The target was a THD domain-containing protein from the lancelet Branchiostoma floridae, possibly a single domain of it. The site was a surface made mostly of beta strands, rich in aromatic and other hydrophobic side chains, and the binder was a nanobody. All structures and binding outcomes here were computed, not measured.

Target sequence: MRHKRGHLIIPTDGLYFIYSQLYYRFLNPKQTQSKTYQLIHYTFKQNSYPKPLQIMKSARNTCWSKNVEFGLYTSYQGGVFRLQRGDKIWVAVSNMSMVCLEETSSYFGAFMI

Starting nanobody: QVQLVESGGGLVQAGDSLRLSCAASGLTFSSLLMGWFRQAPGREREFVASIFPNGQPVYGTDSVKGRFAISRDNAKNTMYLQMNSLKPEDTAVYYCAAPKAGGVRLHKVYWGQGTQVTVSS

Folding the sequences together gives this model.
């Protein structure tokens, strides 16, 4: 499952630095068993073609011991991409319910170099 | 109000090292991605390196990999760029930048005034 956090529309052709940070918090409601969570962090680009292109992906399986009440993880992405006016850029995640939406914890942006 | 102030540039000879500093104020430095960019005369600005709050770096072209190292000191609100084995091609004005954290942002970036690095042969 992928979840989108809004999108940017590129106003001018150019070279862009695209960045995002996602802060995950998940609860371990039972402390008697280890628990595994899959965390996938995507960045997509879509131009006039109908199919989006995955331009960055980070994946992590996180296993927490049975004595840990909750887990924290931050995923970072950054890169330089040539973009055209009208390109749509967005970030997607495998499980949005675990993402903290505080502006200092999770963010996404781009700027022309 | 946000200020980014670069320092540490100068005139050096090929093979020398320099350490650039970017002092930040008016923002929550420890939660921000920070970056270095450079612009040589008559050329487009190019990405040198960036560093996330946890210290994870992203480097630009292969020509800077292995010679430059980005770091940060969150206690001093300062980012650094260690530049080793400098070449005349590294001659440029070096800028630090900090994008605004939070939400979804386009073109919301703060730039420093720049510091000149000149490498003579």
């Amino acid at each position: 499952m992928r979840h989108k956090r809004g999108h940017l529309i590129i106003p001018t052709d150019g070279l862009y630095f695209i960045y995002s940070q996602l802060y995950y918090r998940f609860l371990n409601p039972k402390q008697t068993q280890s628990k595994t969570y899959q965390l996938i962090h995507y960045t997509f680009k879509q131009n006039s073609y109908p199919k989006p292109l995955q331009i960055m992906k980070s994946a992590r399986n996180t296993c927490w011991s049975k004595n840990v009440e909750f887990g924290l993880y931050t995923s970072y992405q950054g890169g330089v991409f040539r973009l055209q006016r009208g390109d749509k850029i967005w970030v997607a995640v495998s499980n949005m319910s675990m993402v903290c939406l505080e502006e200092t914890s999770s963010y996404f942006g781009a700027f022309m170099i | 109000q946000v200020q980014l102030v670069e320092s540490g540039g100068g005139l050096v000879q090929a093979g020398d090292s320099l350490r650039l500093s970017c002092a930040a104020s008016g923002l929550t430095f420890s939660s921000l991605l920070m970056g270095w960019f450079r612009q040589a005369p008559g050329r487009e600005r190019e990405f040198v390196a960036s560093i996330f709050p946890n210290g994870q770096p992203v480097y630009g072209t292969d020509s800077v990999k292995g010679r430059f190292a980005i770091s940060r000191d969150n206690a001093k609100n300062t980012m650094y760029l260690q530049m080793n084995s400098l070449k005349p091609e590294d001659t440029a004005v070096y800028y630090c930048a900090a994008p605004k954290a939070g939400g979804v942002r386009l073109h919301k970036v703060y730039w420093g005034q720049g510091t000149q690095v000149t490498v003579s042969s």

Numbering runs sequentially along each chain, not by an antibody scheme. In the starting model, the binder's CDR3 made backbone hydrogen bonds with target F108 and A110, its CDR2 lay against target Y76 and G78, and its framework covered target F17, V80, F111 and I113. Each round mutated the template, meaning the best design so far.

Round 1 changed V to R at position 109, in CDR3, and was predicted to weaken binding greatly. The valine had rested on target F111, whereas the arginine variant could not be placed reliably. A long, charged side chain probably suited that hydrophobic spot poorly, and the mutation was dropped.

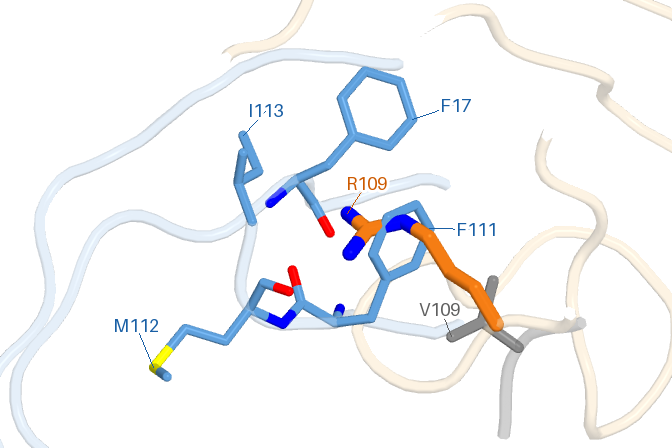
V to R at position 109, overlaid on the earlier pose, with the old side chain gray, the new one orange and target F17, F111, M112 and I113 blue. Throughout, dashed lines are the polar contacts of just the one model drawn; the text follows the consensus of the predictions, so the two can differ.

In round 2, N to W at position 54, in CDR2, was computed to be unfavorable. The asparagine had sat against target Y76. With tryptophan the binding geometry became uncertain, perhaps because the ring was too bulky, so the template stood.

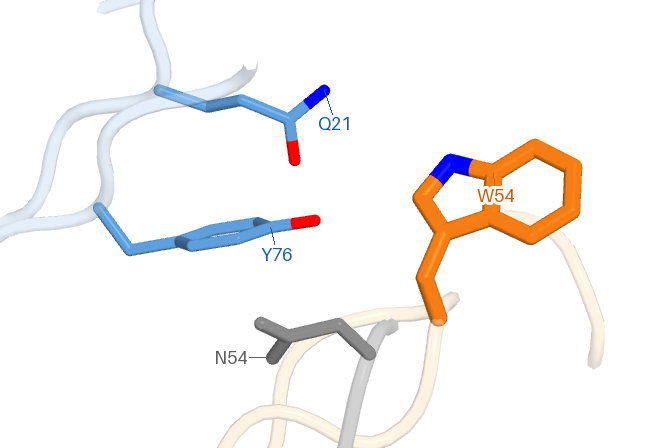
N to W at position 54, beside target Q21 and Y76.

Round 3 paired F to V at position 52 (CDR2) with L to G at position 106 (CDR3), for a large predicted loss. The phenylalanine had touched target Y76, and the leucine target P11 and A110. No dependable complex emerged, and the pair was discarded. Both mutations removed hydrophobic surface, but their effects could not be separated.

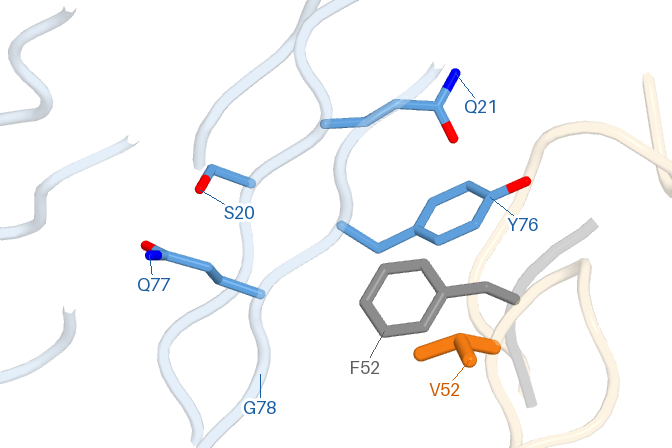
F to V at position 52, near target S20, Q21 and Y76.

Round 4 tried L to H at position 106, which left predicted binding about the same. Histidine only grazed target L8 and A110, where leucine had fitted against target P11 and A110. That packing apparently mattered little, though the template kept its leucine.

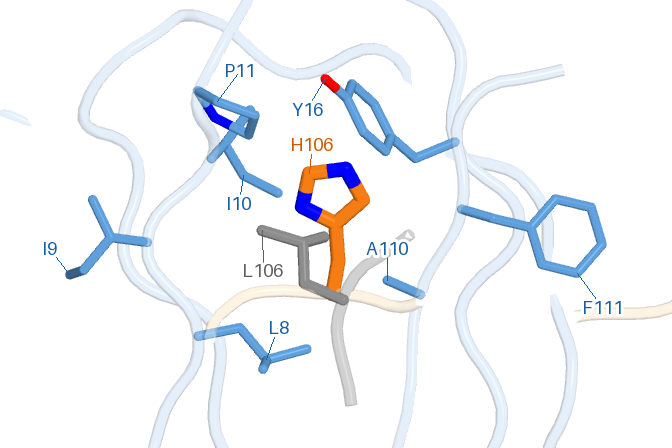
L to H at position 106, with target L8, P11 and A110.

Round 5, N to D at position 54, was predicted to strengthen binding. Aspartate stayed against target Y76 and added a hydrogen bond to it, plausibly because a carboxylate is a good acceptor for a tyrosine hydroxyl. Farther away, binder H107 left target P11 and Y16 and gained a hydrogen bond to target Y19. This design became the template.

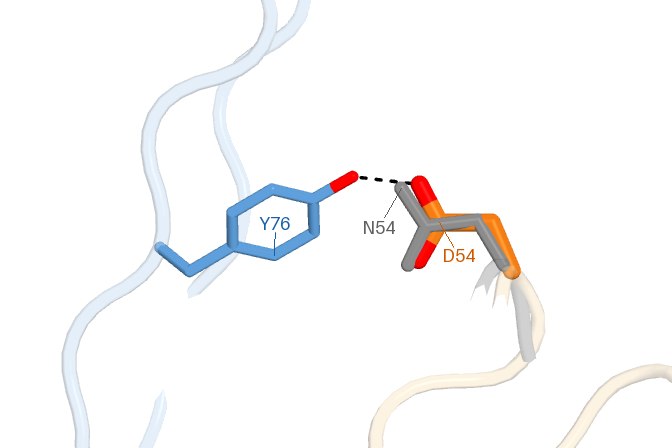
N to D at position 54, beside target Y76, with the old binder overlaid on the new pose.

In round 6, F to G at position 52 was predicted to diminish binding. In the updated template, the ring lay among target S20, Q21, Y76 and Y107, while glycine scarcely reached Y76. Binder L33, S50 and V58 picked up contacts with that tyrosine, but binder D54 lost its hold on it. The ring, which was retained, seemed both to fill space and to position its neighbors.

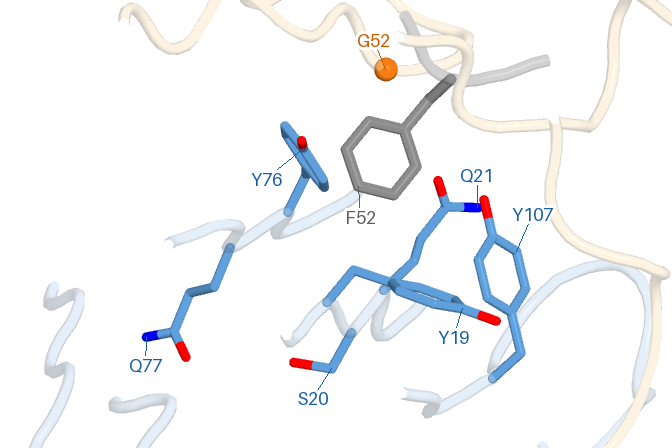
F to G at position 52, among target S20, Q21, Y76 and Y107.

Round 7 changed L to F at position 33, in CDR1, and was computed to be neutral. Either side chain met target F17 and Y19, so the larger ring found no new partner and was not adopted.

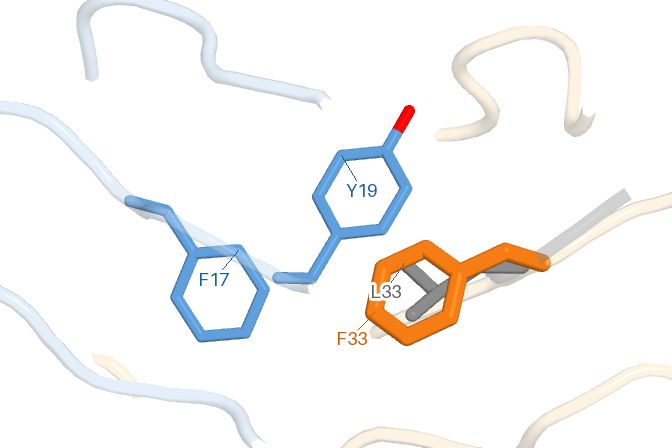
L to F at position 33, next to target F17 and Y19.

Round 8, F to R at position 52, was computed to be strongly unfavorable. The ring's fit against target S20, Q21, Y76 and Y107 gave way to a complex too uncertain to interpret. Burying a charge may have added to the cost of losing the aromatic, and phenylalanine stayed.

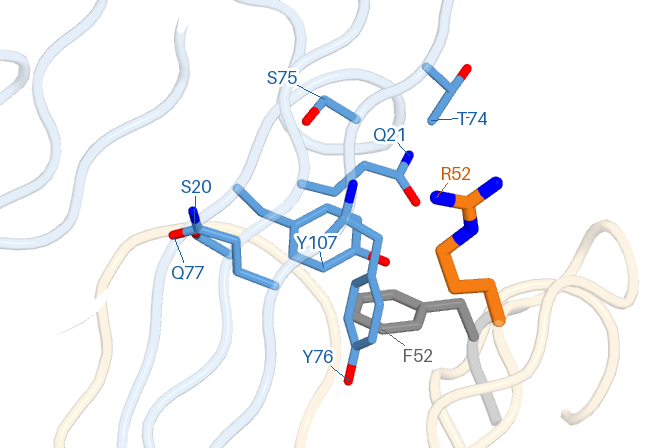
F to R at position 52, with target S20, Q21, Y76 and Y107.

In round 9, V to I at position 58, in CDR2, brought a predicted gain. Valine had contacted target G78, and isoleucine reached target Q77 as well. The extra carbon probably improved the fit while preserving the beta-branched shape. Binder I58 joined D54 in the template.

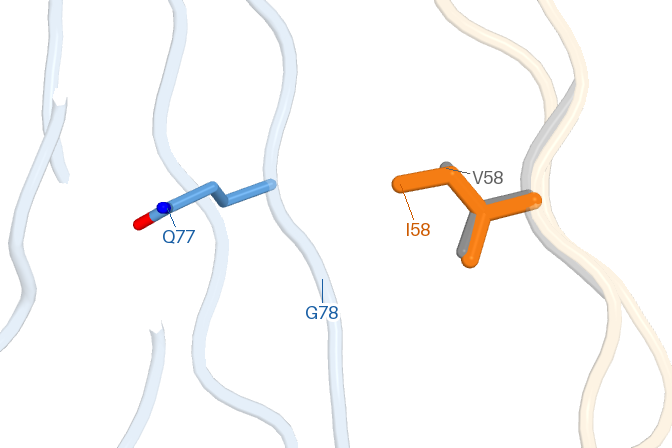
V to I at position 58, against target Q77 and G78.

Round 10 combined G to R at position 103 with L to Y at position 106, both in CDR3, with little predicted effect. Arginine lost the glycine's backbone hydrogen bond to target F108 and merely brushed target E103. Tyrosine traded packing against target L8, I10, P11 and A110 for a glancing touch on A110. The thinner contacts did not explain the unchanged result, and neither mutation was kept.

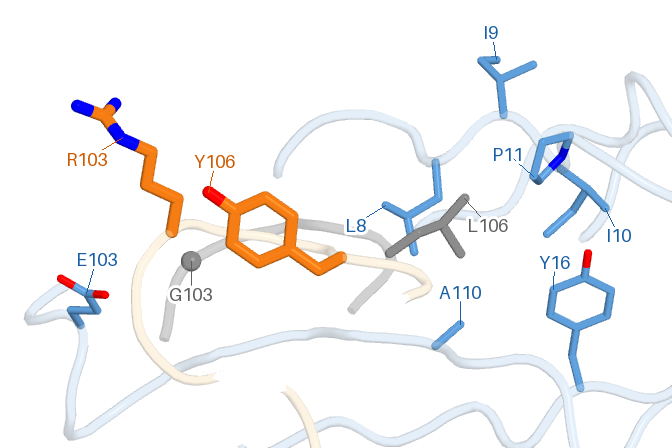
G to R at position 103 and L to Y at position 106, near target P11, E103 and A110.

Round 11 made S to I at position 50 (CDR2) and P to Y at position 99 (CDR3), and predicted binding held level. Position 50 still met target F17, and position 99 target Y19 and F111. CDR3 gained contacts with target E103 and Y107, perhaps offset by binder L33 leaving target F17 and binder I58 leaving target G78. The template was unchanged.

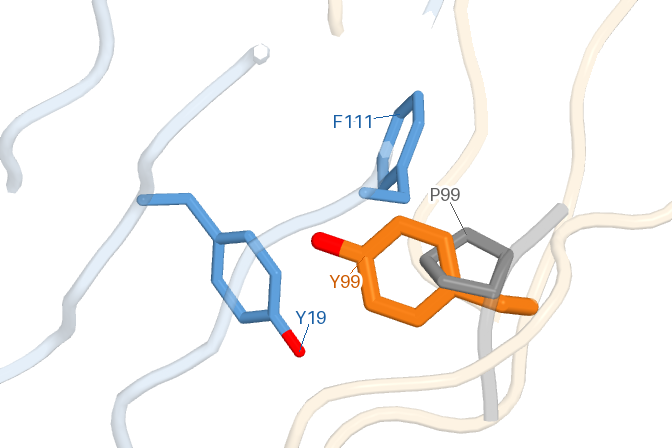
P to Y at position 99, with target Y19 and F111.

In round 12, L to N at position 106 gave neither a predicted gain nor a loss. Asparagine replaced the leucine's hydrophobic contacts with a hydrogen bond to target Y19 and a backbone one to target A110. Binder H107 meanwhile lost its own bond to that tyrosine, suggesting an even trade. Leucine remained.

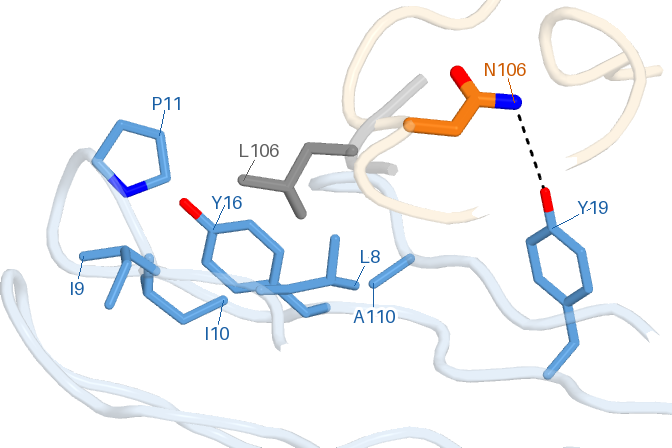
L to N at position 106, near target P11, Y19 and A110.

Round 13 joined I to A at position 58 with P to I at position 99, and was computed to be about neutral. Alanine lost touch with target Q77 and G78, while the new isoleucine kept the proline's partners, target Y19 and F111. Other contacts shifted, including a new salt bridge from binder R105 to target E103. Gains and losses may have canceled, and the pair was set aside.

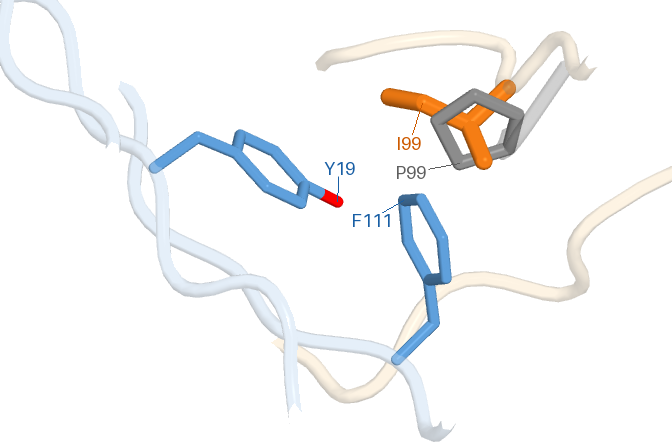
P to I at position 99, beside target Y19 and F111.

Round 14 tested L to Y at position 106 alone, and predicted binding hardly moved. Tyrosine leaned on target P11 and Y16, giving up target L8, I10 and A110. It was not kept, but it reinforced the impression of a tolerant position.

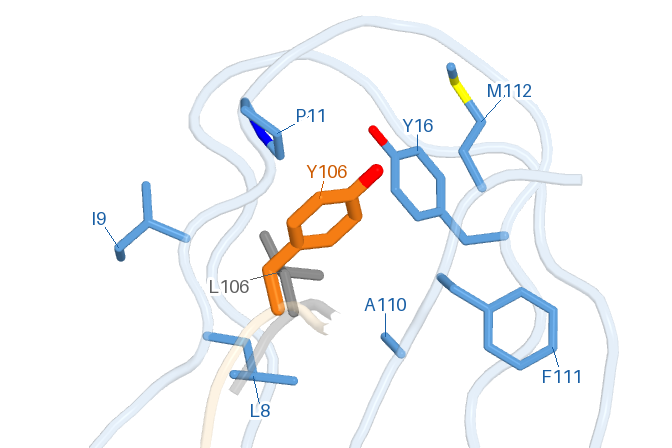
L to Y at position 106, with target P11, Y16 and A110.

Round 15, H to G at position 107 in CDR3, was predicted to boost binding. Glycine preserved the backbone hydrogen bond to target A110 but gave up the histidine's packing and hydrogen bond with target Y19. Binder G103 gained a backbone bond to target E103, while binder L33, S50 and L106 each lost some packing. The contacts alone did not account for the gain, though glycine may have let the loop settle with less strain. It entered the template.

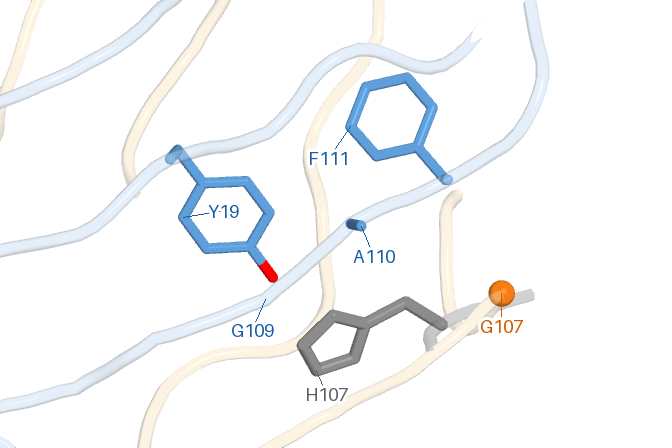
H to G at position 107, near target Y19, A110 and F111.

Round 16 combined P to V at position 99 with V to Q at position 109, and was computed to be favorable. Valine at 99 still lay against target Y19 and F111. Glutamine maintained contact with target F111 and added a hydrogen bond to the backbone of target M112, and binder A101 reached target Y107. A neutral amide may have fitted where arginine had not, but neither mutation could be credited alone. Both were carried forward.

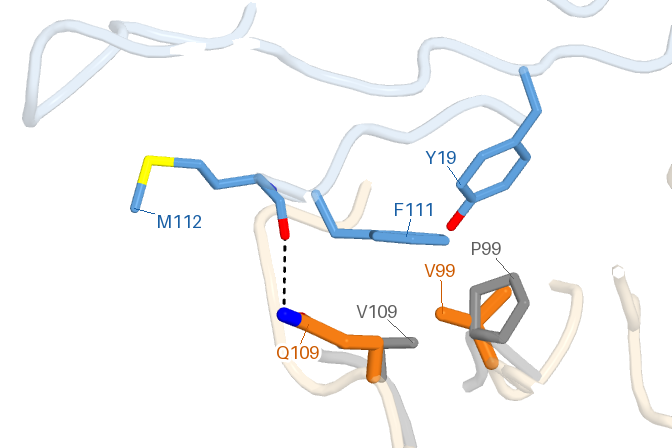
P to V at position 99 and V to Q at position 109, with target Y19, F111 and M112.

In round 17, Q to L at position 56, in CDR2, made no real difference to predicted binding. Both side chains rested on target Y76, so added hydrophobicity seemed to offer nothing, and glutamine stayed.

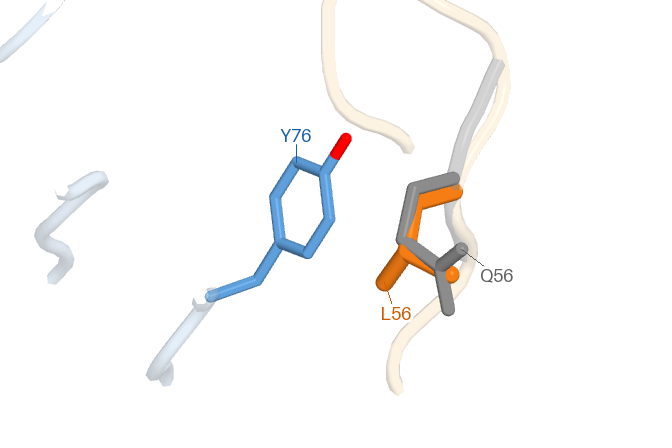
Q to L at position 56, beside target Y76.

The best design overall came from round 16 and showed a large predicted gain over the start, with a confidently modeled interface. It carried D54, I58, V99, G107 and Q109.

Final nanobody: QVQLVESGGGLVQAGDSLRLSCAASGLTFSSLLMGWFRQAPGREREFVASIFPDGQPIYGTDSVKGRFAISRDNAKNTMYLQMNSLKPEDTAVYYCAAVKAGGVRLGKQYWGQGTQVTVSS

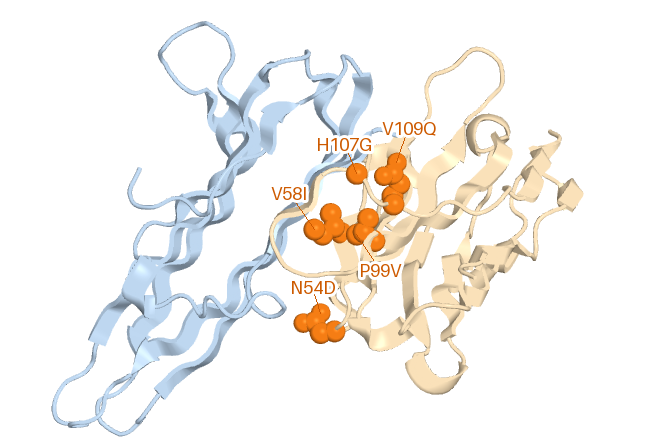
The whole final complex, with the target pale blue, the binder pale orange and side chains that differ from the start as orange spheres.

Taken together, the predictions favored a binder whose CDR3 backbone paired with target F108 and A110 while framework residues F37, F47 and W111 covered the hydrophobic patch of target F17, V80, F111 and I113. Binder E44 also formed a salt bridge with target R82, although no framework position was varied. Around target Y76 to G78, the preferred CDR2 had phenylalanine at 52, a small hydrogen bond acceptor, aspartate, at 54, and isoleucine at 58. In CDR3, the predictions favored glycine at 107 and the combination of valine at 99 with glutamine at 109, both against target F111.

Binder positions 33, 56 and 106 accepted the single mutations tried without any predicted benefit. The changes to avoid, by these predictions, were replacing the ring at 52 with something small or charged, putting tryptophan at 54, and placing arginine at 109.